An isoleucine near the C-terminus of gentisate 1,2-dioxygenase, from the Rhizobium/Agrobacterium group, offers both its backbone and its side chain to the 80-residue minibinder examined here. All structures and binding effects are model predictions, and experiments might show otherwise.

Target sequence: MDHVDGTVSSYLAMKASLTNLTNRPSKVWTAASLDALRQNLRHTAEDVLGLTHGSSHEDAELFDGMALEYQWIRCAEEMGMHSHSWWHLFFVISGEVRIRLEGGNERLLQSGDVAFVPPGALHGFRNDDPSIDVVMYSLTNKAELARIGQFGTVVPIAVE

Starting binder, the initial lead: SLTLVEQVRKAFDVLKERHKDDKEVQKQLEELEKKLLEIAKEHEEDKDPYMAAFLQLPNGDRYLIIFRNKKLRLFEIVDN

Predicted complex (target, then binder):
């Protein structure tokens, strides 16, 4: 039974397509313009901005399977414990945030601190400051995982 | 406590039971188990071994296996 109808493209068309994947232009996001956007969105449910090459969903990948996000945690709020298939590198830009990790481990993070959360690891954040938002960047591999069909939240299965 | 190899076997025992009625998935699980056991044996003597494996089965089900801090964790990946 024929289950595969292969396609053929000219070598030049294929080469041009691969070249276009590598021609991402340089891009700059300034702290001032990101802060202005955050302030305008502070009254909404939004708490994350994707740093992208355009406005479409396909532009969410920054490069090489990576997505870069600018996110905040409002004063006296928290991000609940959760886990997912992608990893995070969190970079604290301003404010102080308590990262909550597996096993009841907590650490206070300050501006300039970096936290790595591997795939599947439970994590959350708590902002105890009554008046100051926490701002972080987050680098993830969620774009790569989406491309290969492995993007998602994770549900533990008991192994006993 | 169990070794990395023993924990990999237990994880695949769980997966085989979850998919006991699907012959194509069973065949793939046997092949994946063999590969992960070879890796586990190669690294069993490491001081602090780490393993992460993303599995996609023929029926479309997806799993993540993480071994860290001497403990294997098995996850199902669900749509977000």
């Amino acid at each position: 039974m024929d289950h595969v109808d292969g396609t053929v493209s000219s070598y030049l068309a294929m080469k041009a397509s691969l070249t276009n994947l590598t021609n991402r232009p340089s891009k700059v996001w300034t702290a001032a313009s990101l802060d202005a956007l955050r302030q305008n969105l502070r009254h909404t449910a939004e708490d994350v901005l994707g740093l992208t090459h355009g406005s479409s969903h396909e532009d969410a990948e920054l490069f090489d399977g990576m997505a870069l996000e600018y996110q905040w945690i409002r004063c006296a709020e928290e991000m609940g414990m959760h886990s997912h298939s992608w990893w995070h590198l969190f970079f604290v830009i301003s404010g102080e945030v308590r990262i909550r990790l597996e096993g009841g481990n907590e650490r206070l993070l300050q501006s300039g601190d970096v936290a790595f959360v591997p795939p599947g690891a439970l994590h959350g954040f708590r902002n105890d400051d009554p008046s100051i938002d926490v701002v972080m960047y987050s680098l993830t591999n969620k774009a790569e995982l989406a491309r290969i069909g492995q993007f998602g939240t994770v549900v533990p299965i008991a192994v006993e | 406590s169990l070794t990395l190899v023993e924990q990999v076997r237990k994880a695949f025992d769980v997966l085989k039971e979850r998919h006991k009625d699907d012959k194509e998935v069973q065949k793939q699980l046997e092949e994946l188990e063999k590969k992960l056991l070879e890796i586990a044996k190669e690294h069993e003597e490491d001081k602090d071994p780490y393993m992460a494996a993303f599995l996609q089965l023929p029926n479309g089900d997806r799993y993540l296996i993480i071994f860290r801090n001497k403990k294997l964790r098995l996850f199902e990946i669900v749509d977000n």

The binder's third strand pairs with the target's C-terminal segment through backbone hydrogen bonds, from L74, E76 and V78 to target I157, V155 and T153, respectively.

With Q56K, in the first strand, predicted binding goes up. The glutamine grazes target I148, G149 and Q150, and the lysine grazes only Q150. These marginal contacts do not explain the gain. The mutant becomes the current lead.

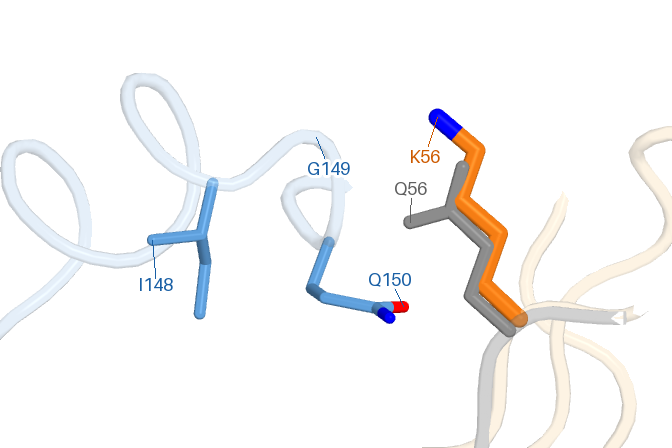
Q56K, with the old side chain in gray, the new one in orange, and target I148, G149 and Q150 in blue. Here and below, any dashes link polar atoms that lie close in one sampled model; the text follows the consensus of the predictions, so the two can differ.

Engineered into the current lead, L55Q, L64A and E76L are predicted to loosen binding greatly, and are dropped. No reliable binding mode emerges. Alanine shortens the second-strand side chain that rests on target P119, which may contribute, but its effect cannot be separated from the others.

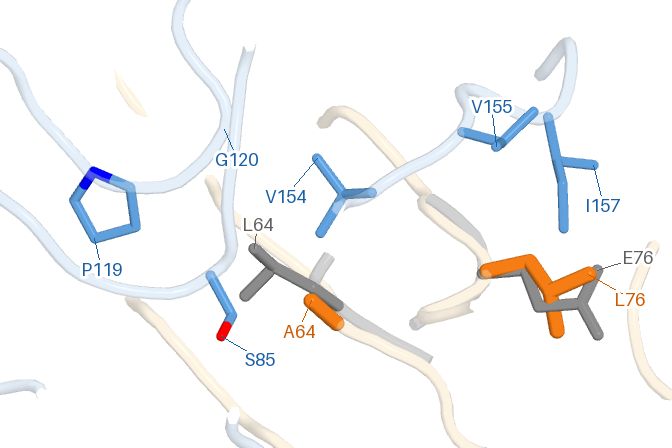
E76L and L64A near target P119, V155 and I157.

The V78T mutant is predicted to bind more weakly than the current lead. Valine lies against target T153 and V155. Threonine keeps the strand pairing and adds a hydrogen bond to the T153 backbone, but loses that packing. Nonpolar contact appears to be worth more here, and valine stays.

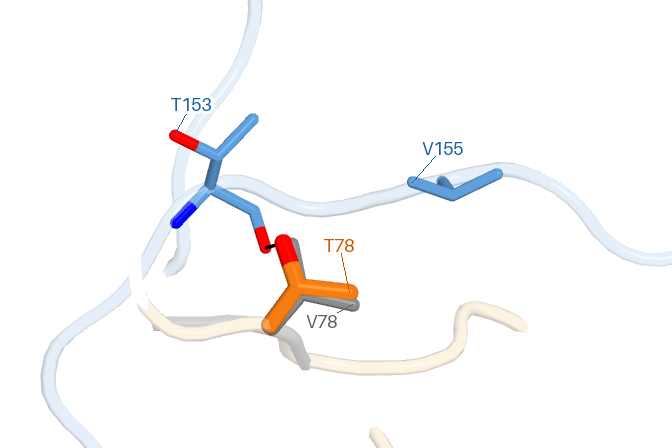
V78T beside target T153 and V155.

Should the binder carry R73Q, L74W and E76P, its predicted affinity falls sharply. The mutant cannot be placed with confidence and is discarded. Glutamine lacks the charge for the salt bridge to target E102, tryptophan adds bulk beside target I157, and proline lacks the amide hydrogen used in strand pairing. Any of these could hurt.

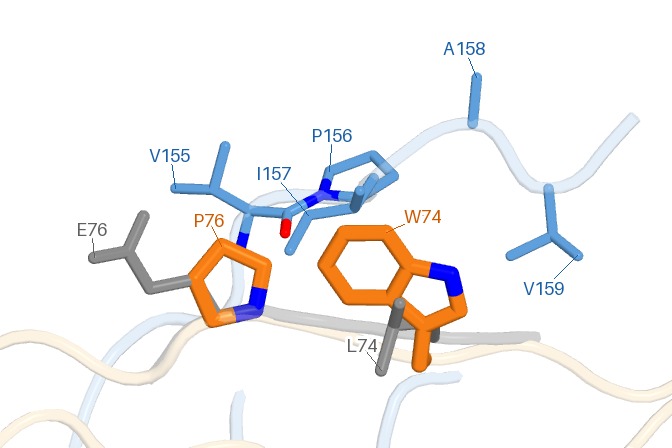
E76P and L74W laid onto the earlier design's pose, along target V155 to V159.

With V14W, in the first helix, modelled binding goes down, so valine is retained. Valine touches target V159, while tryptophan also reaches I157. Binder R18 and E76 meanwhile lose contact with I157, suggesting that the large ring displaces useful neighbors.

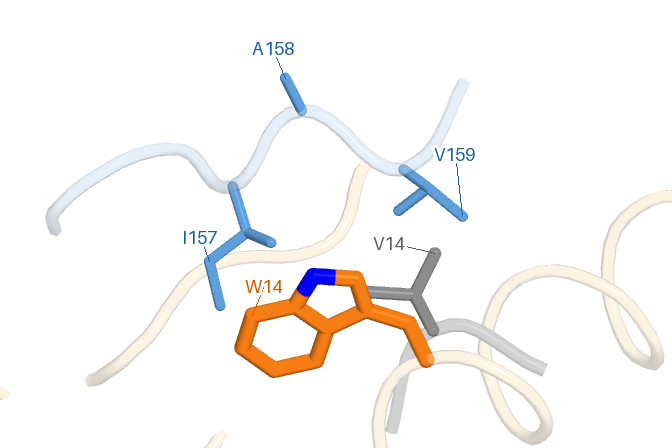
V14W near target I157, A158 and V159.

Introduced alone, L74R greatly loosens predicted binding and is rejected. Leucine nestles against target I157 and V159 while its backbone pairs with I157. With arginine the binder has no dependable position, probably because a long, charged side chain suits this aliphatic patch poorly.

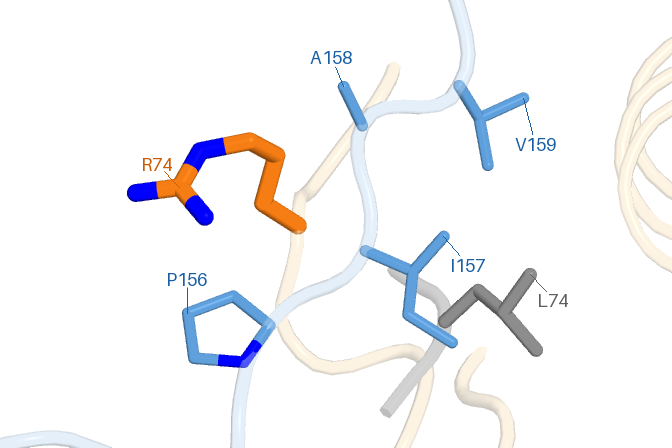
L74R laid onto the earlier design's pose, beside target P156 to V159.

The L74W mutant is expected to bind far more weakly than the current lead. Its placement is uncertain, and leucine stays. Tryptophan is hydrophobic, so the patch at target I157 and V159 seems to select for size and shape too. This change alone could account for the earlier loss with R73Q, L74W and E76P.

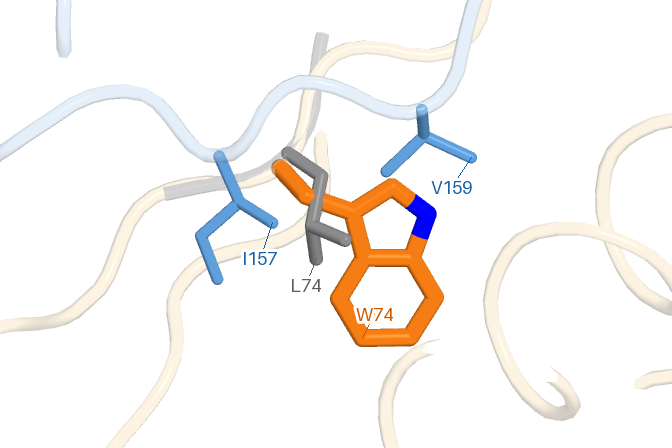
L74W with target I157 and V159.

Should the binder carry I66T, in the second strand, its computed affinity rises. Both residues merely brush target P119. Elsewhere, binder R68 gains a salt bridge to target E102 and binder K10 loses its hydrogen bond to the target E160 backbone, so the benefit may be indirect. I66T joins Q56K in the current lead.

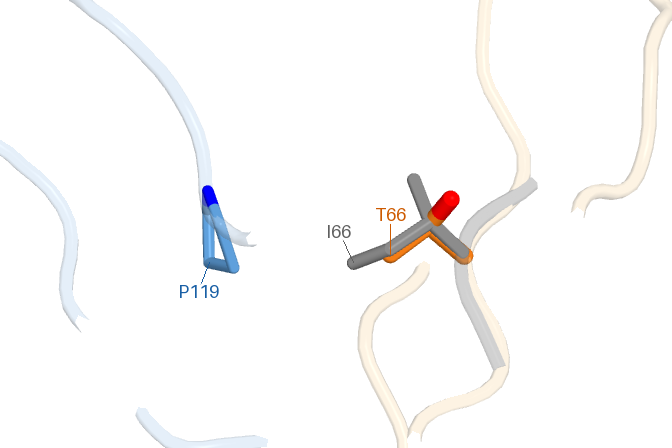
I66T near target P119, with the old binder laid onto the new pose.

With L32I, L64N and L74F together, predicted binding drops steeply, and none is kept. No trustworthy complex is obtained. L32, in the second helix, has no lasting target contact, so the likelier causes are a polar asparagine facing target P119 or a rigid ring facing I157 and V159.

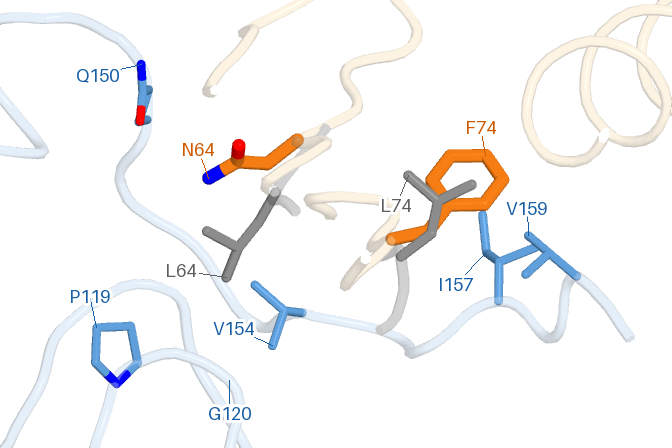
L74F and L64N near target P119, I157 and V159.

Built into the current lead, L64M preserves modelled binding. Methionine keeps the contact with target P119 and reaches S85, while binder I77 loses its own contact with S85. The flexible, nonpolar replacement appears to be an even trade and is not adopted.

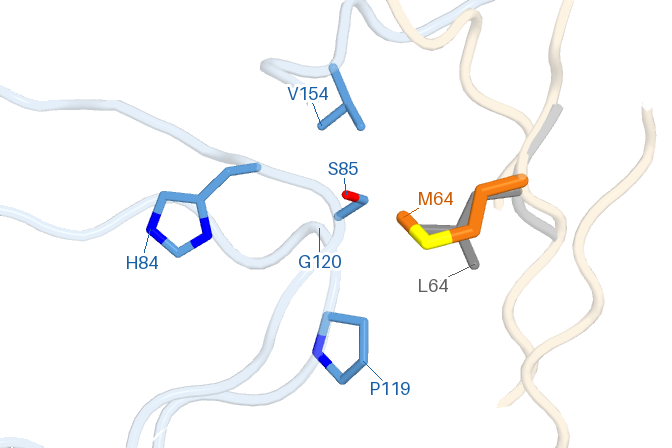
L64M with target S85, P119 and their neighbors.

The L2Y mutant is expected to bind on par with the current lead. This loop leucine has no steady partner on the target, and tyrosine only skims target E160, apparently too lightly to matter. Leucine remains.

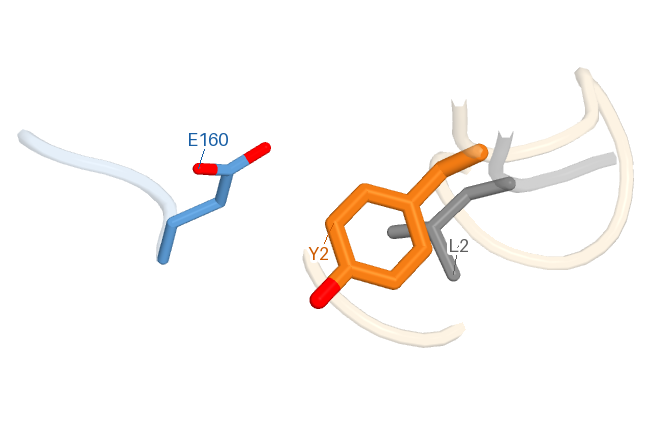
L2Y near target E160.

Should the binder carry D48E, K56Q and T66V, its expected affinity falls a long way, and the set is rejected. Loop residue 48 stays disengaged, glutamine again grazes target I148 to Q150, and valine settles against target P119. The contacts leave the loss unexplained, although the mutant removes both previously favorable residues, K56 and T66.

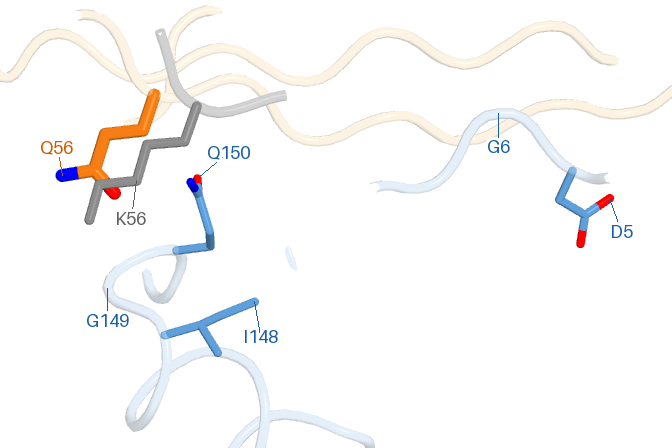
K56Q with target D5, G6, I148, G149 and Q150.

With A52P, in the first strand, predicted binding stays put. Proline turns a glancing contact with target P119 into firm packing, and binder Y50 also comes to rest there. Proline's poor fit to strands may offset the added contact. The current lead is unchanged.

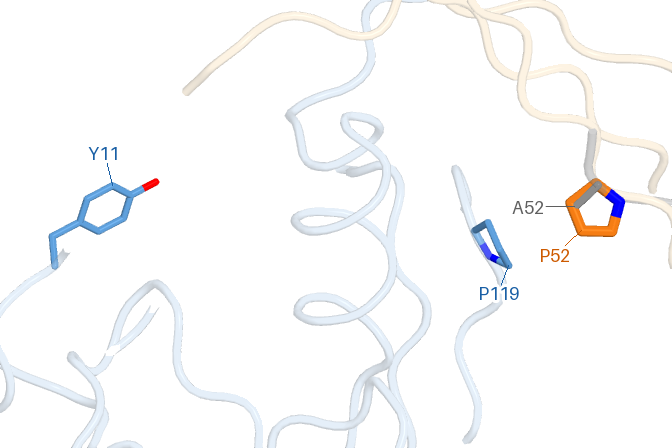
A52P near target Y11 and P119.

Engineered in together, L32Y, F54Y and R68S preserve computed binding and are not carried forward. Residue 32 remains off the interface. Y54 keeps phenylalanine's packing against target S85, L145 and Q150 and adds a hydrogen bond to the S85 backbone, whereas S68 gives up target E102 and P118. Binder A11 and T66 gain packing on target V159 and P119, respectively, and binder E76 leaves I157. Gains and losses may cancel.

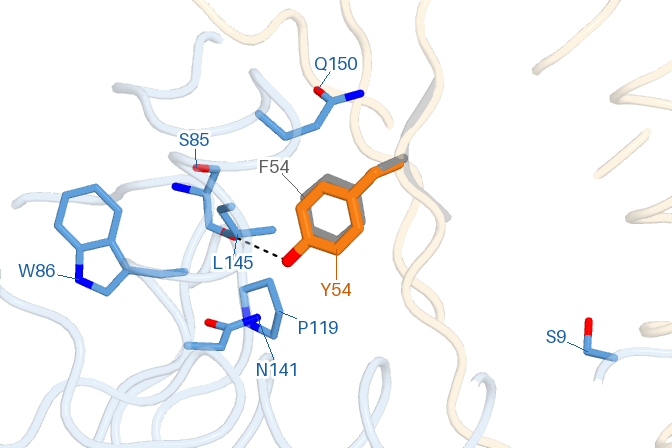
F54Y among target residues including S85, L145 and Q150.

The mutant combining A52V, F54Y and E76Q is expected to bind more strongly than the current lead, and replaces it. Valine, well suited to strands, presses on target P119 where alanine scarcely reaches. The Y54 hydroxyl again bonds to the target S85 backbone. Q76 keeps its backbone pairing with target V155 but no longer leans on I157. No single change can be credited.

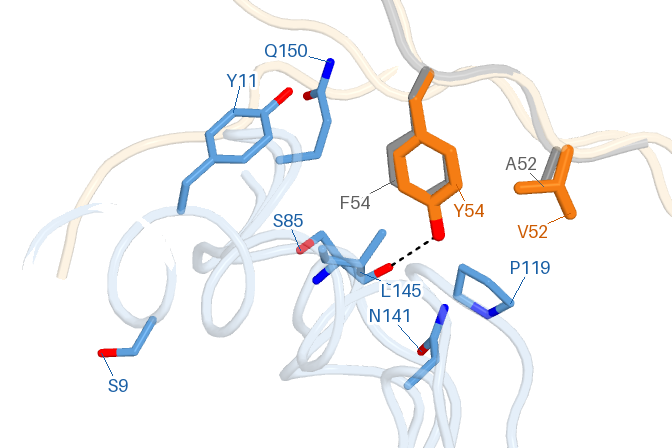
F54Y and A52V near target S85, P119, L145 and Q150.

Should the binder carry L55S, L64I and V78Y, its predicted affinity plunges. The mutant has no well-defined binding mode and is set aside. L55 only brushes target Q150, so serine might instead disturb the binder's fold. Altered branching against target P119, or a large ring against T153 and V155, could equally be responsible.

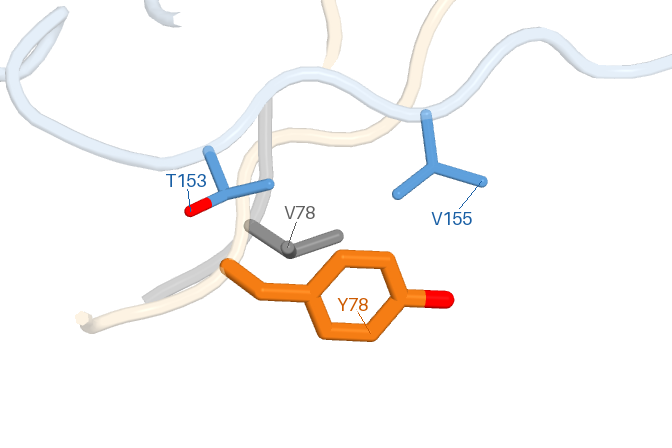
V78Y beside target T153 and V155.

With L55V, R68E and L74K, modelled binding goes far down, and the current lead stands. The complex is too uncertain to assign new contacts. Glutamate would face the like charge of target E102, and lysine would bring charge to nonpolar I157 and V159. The latter echoes L74R, though it is not isolated here.

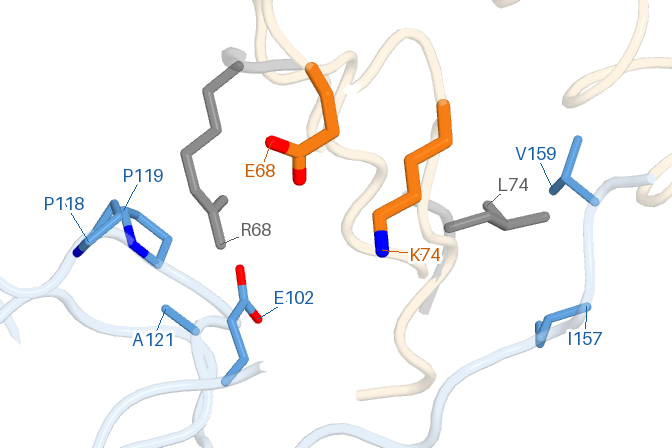
L74K and R68E laid onto the earlier design's pose, near target E102, P118, I157 and V159.

Placed in the current lead, R68F is predicted to preserve binding. Phenylalanine forfeits the salt bridge to target E102 but keeps contact with P118 and extends to P119. Packing a ring against these prolines seems to compensate for the lost charge pair. Arginine is retained.

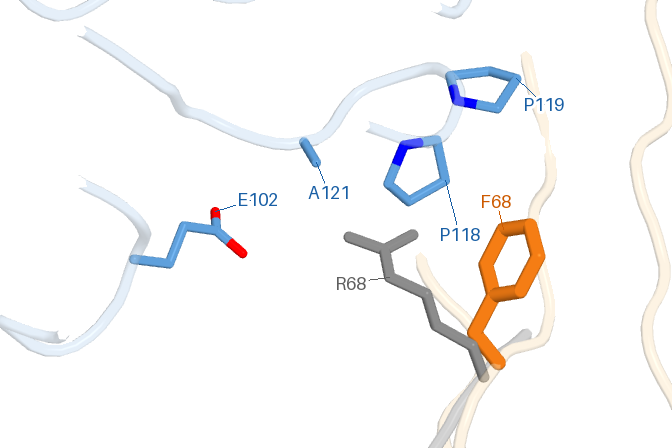
R68F with target E102, P118, P119 and A121.

The best design overall carries A52V, F54Y, Q56K, I66T and E76Q. It is predicted to bind far better than the starting binder, through a confidently modelled interface.

Final binder sequence: SLTLVEQVRKAFDVLKERHKDDKEVQKQLEELEKKLLEIAKEHEEDKDPYMVAYLKLPNGDRYLITFRNKKLRLFQIVDN

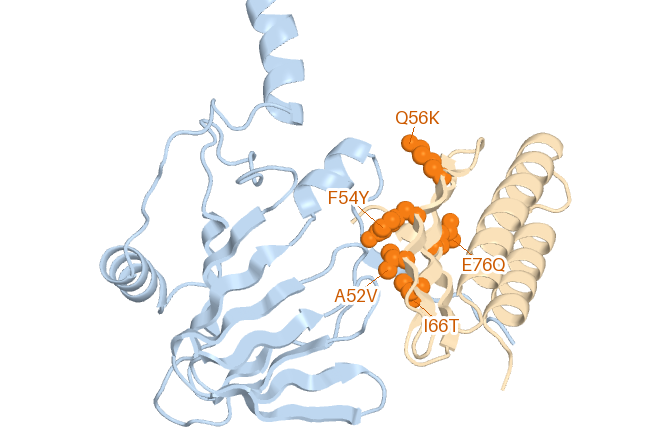
The final complex, with the target in pale blue, the binder in pale orange, and side chains that differ from the start as orange spheres.

For this target, the predictions favor a strand whose positions 74, 76 and 78 pair with the backbone of target I157, V155 and T153. Leucine is preferred at 74 and valine at 78, with nonpolar F75 and I77 packing between them. Binder R18 and Y63 also cover target I157, R62 bonds to the backbone of target G149 and F151, and R73 pairs with target E102, although none of these is tested alone.

Around that strand, the favored design presents V52 and L64 to target P119, with methionine an equal alternative at 64, and points Y54 at the target S85 backbone. The predicted benefit of V52, Y54 and Q76 is a joint one, whereas K56 and T66 each help despite little direct contact. Position 68 accepts arginine or phenylalanine. The predictions argue against charge or aromatic bulk at 74, threonine at 78 and tryptophan at 14, and, less certainly, against small or polar residues at 64 and proline at 76.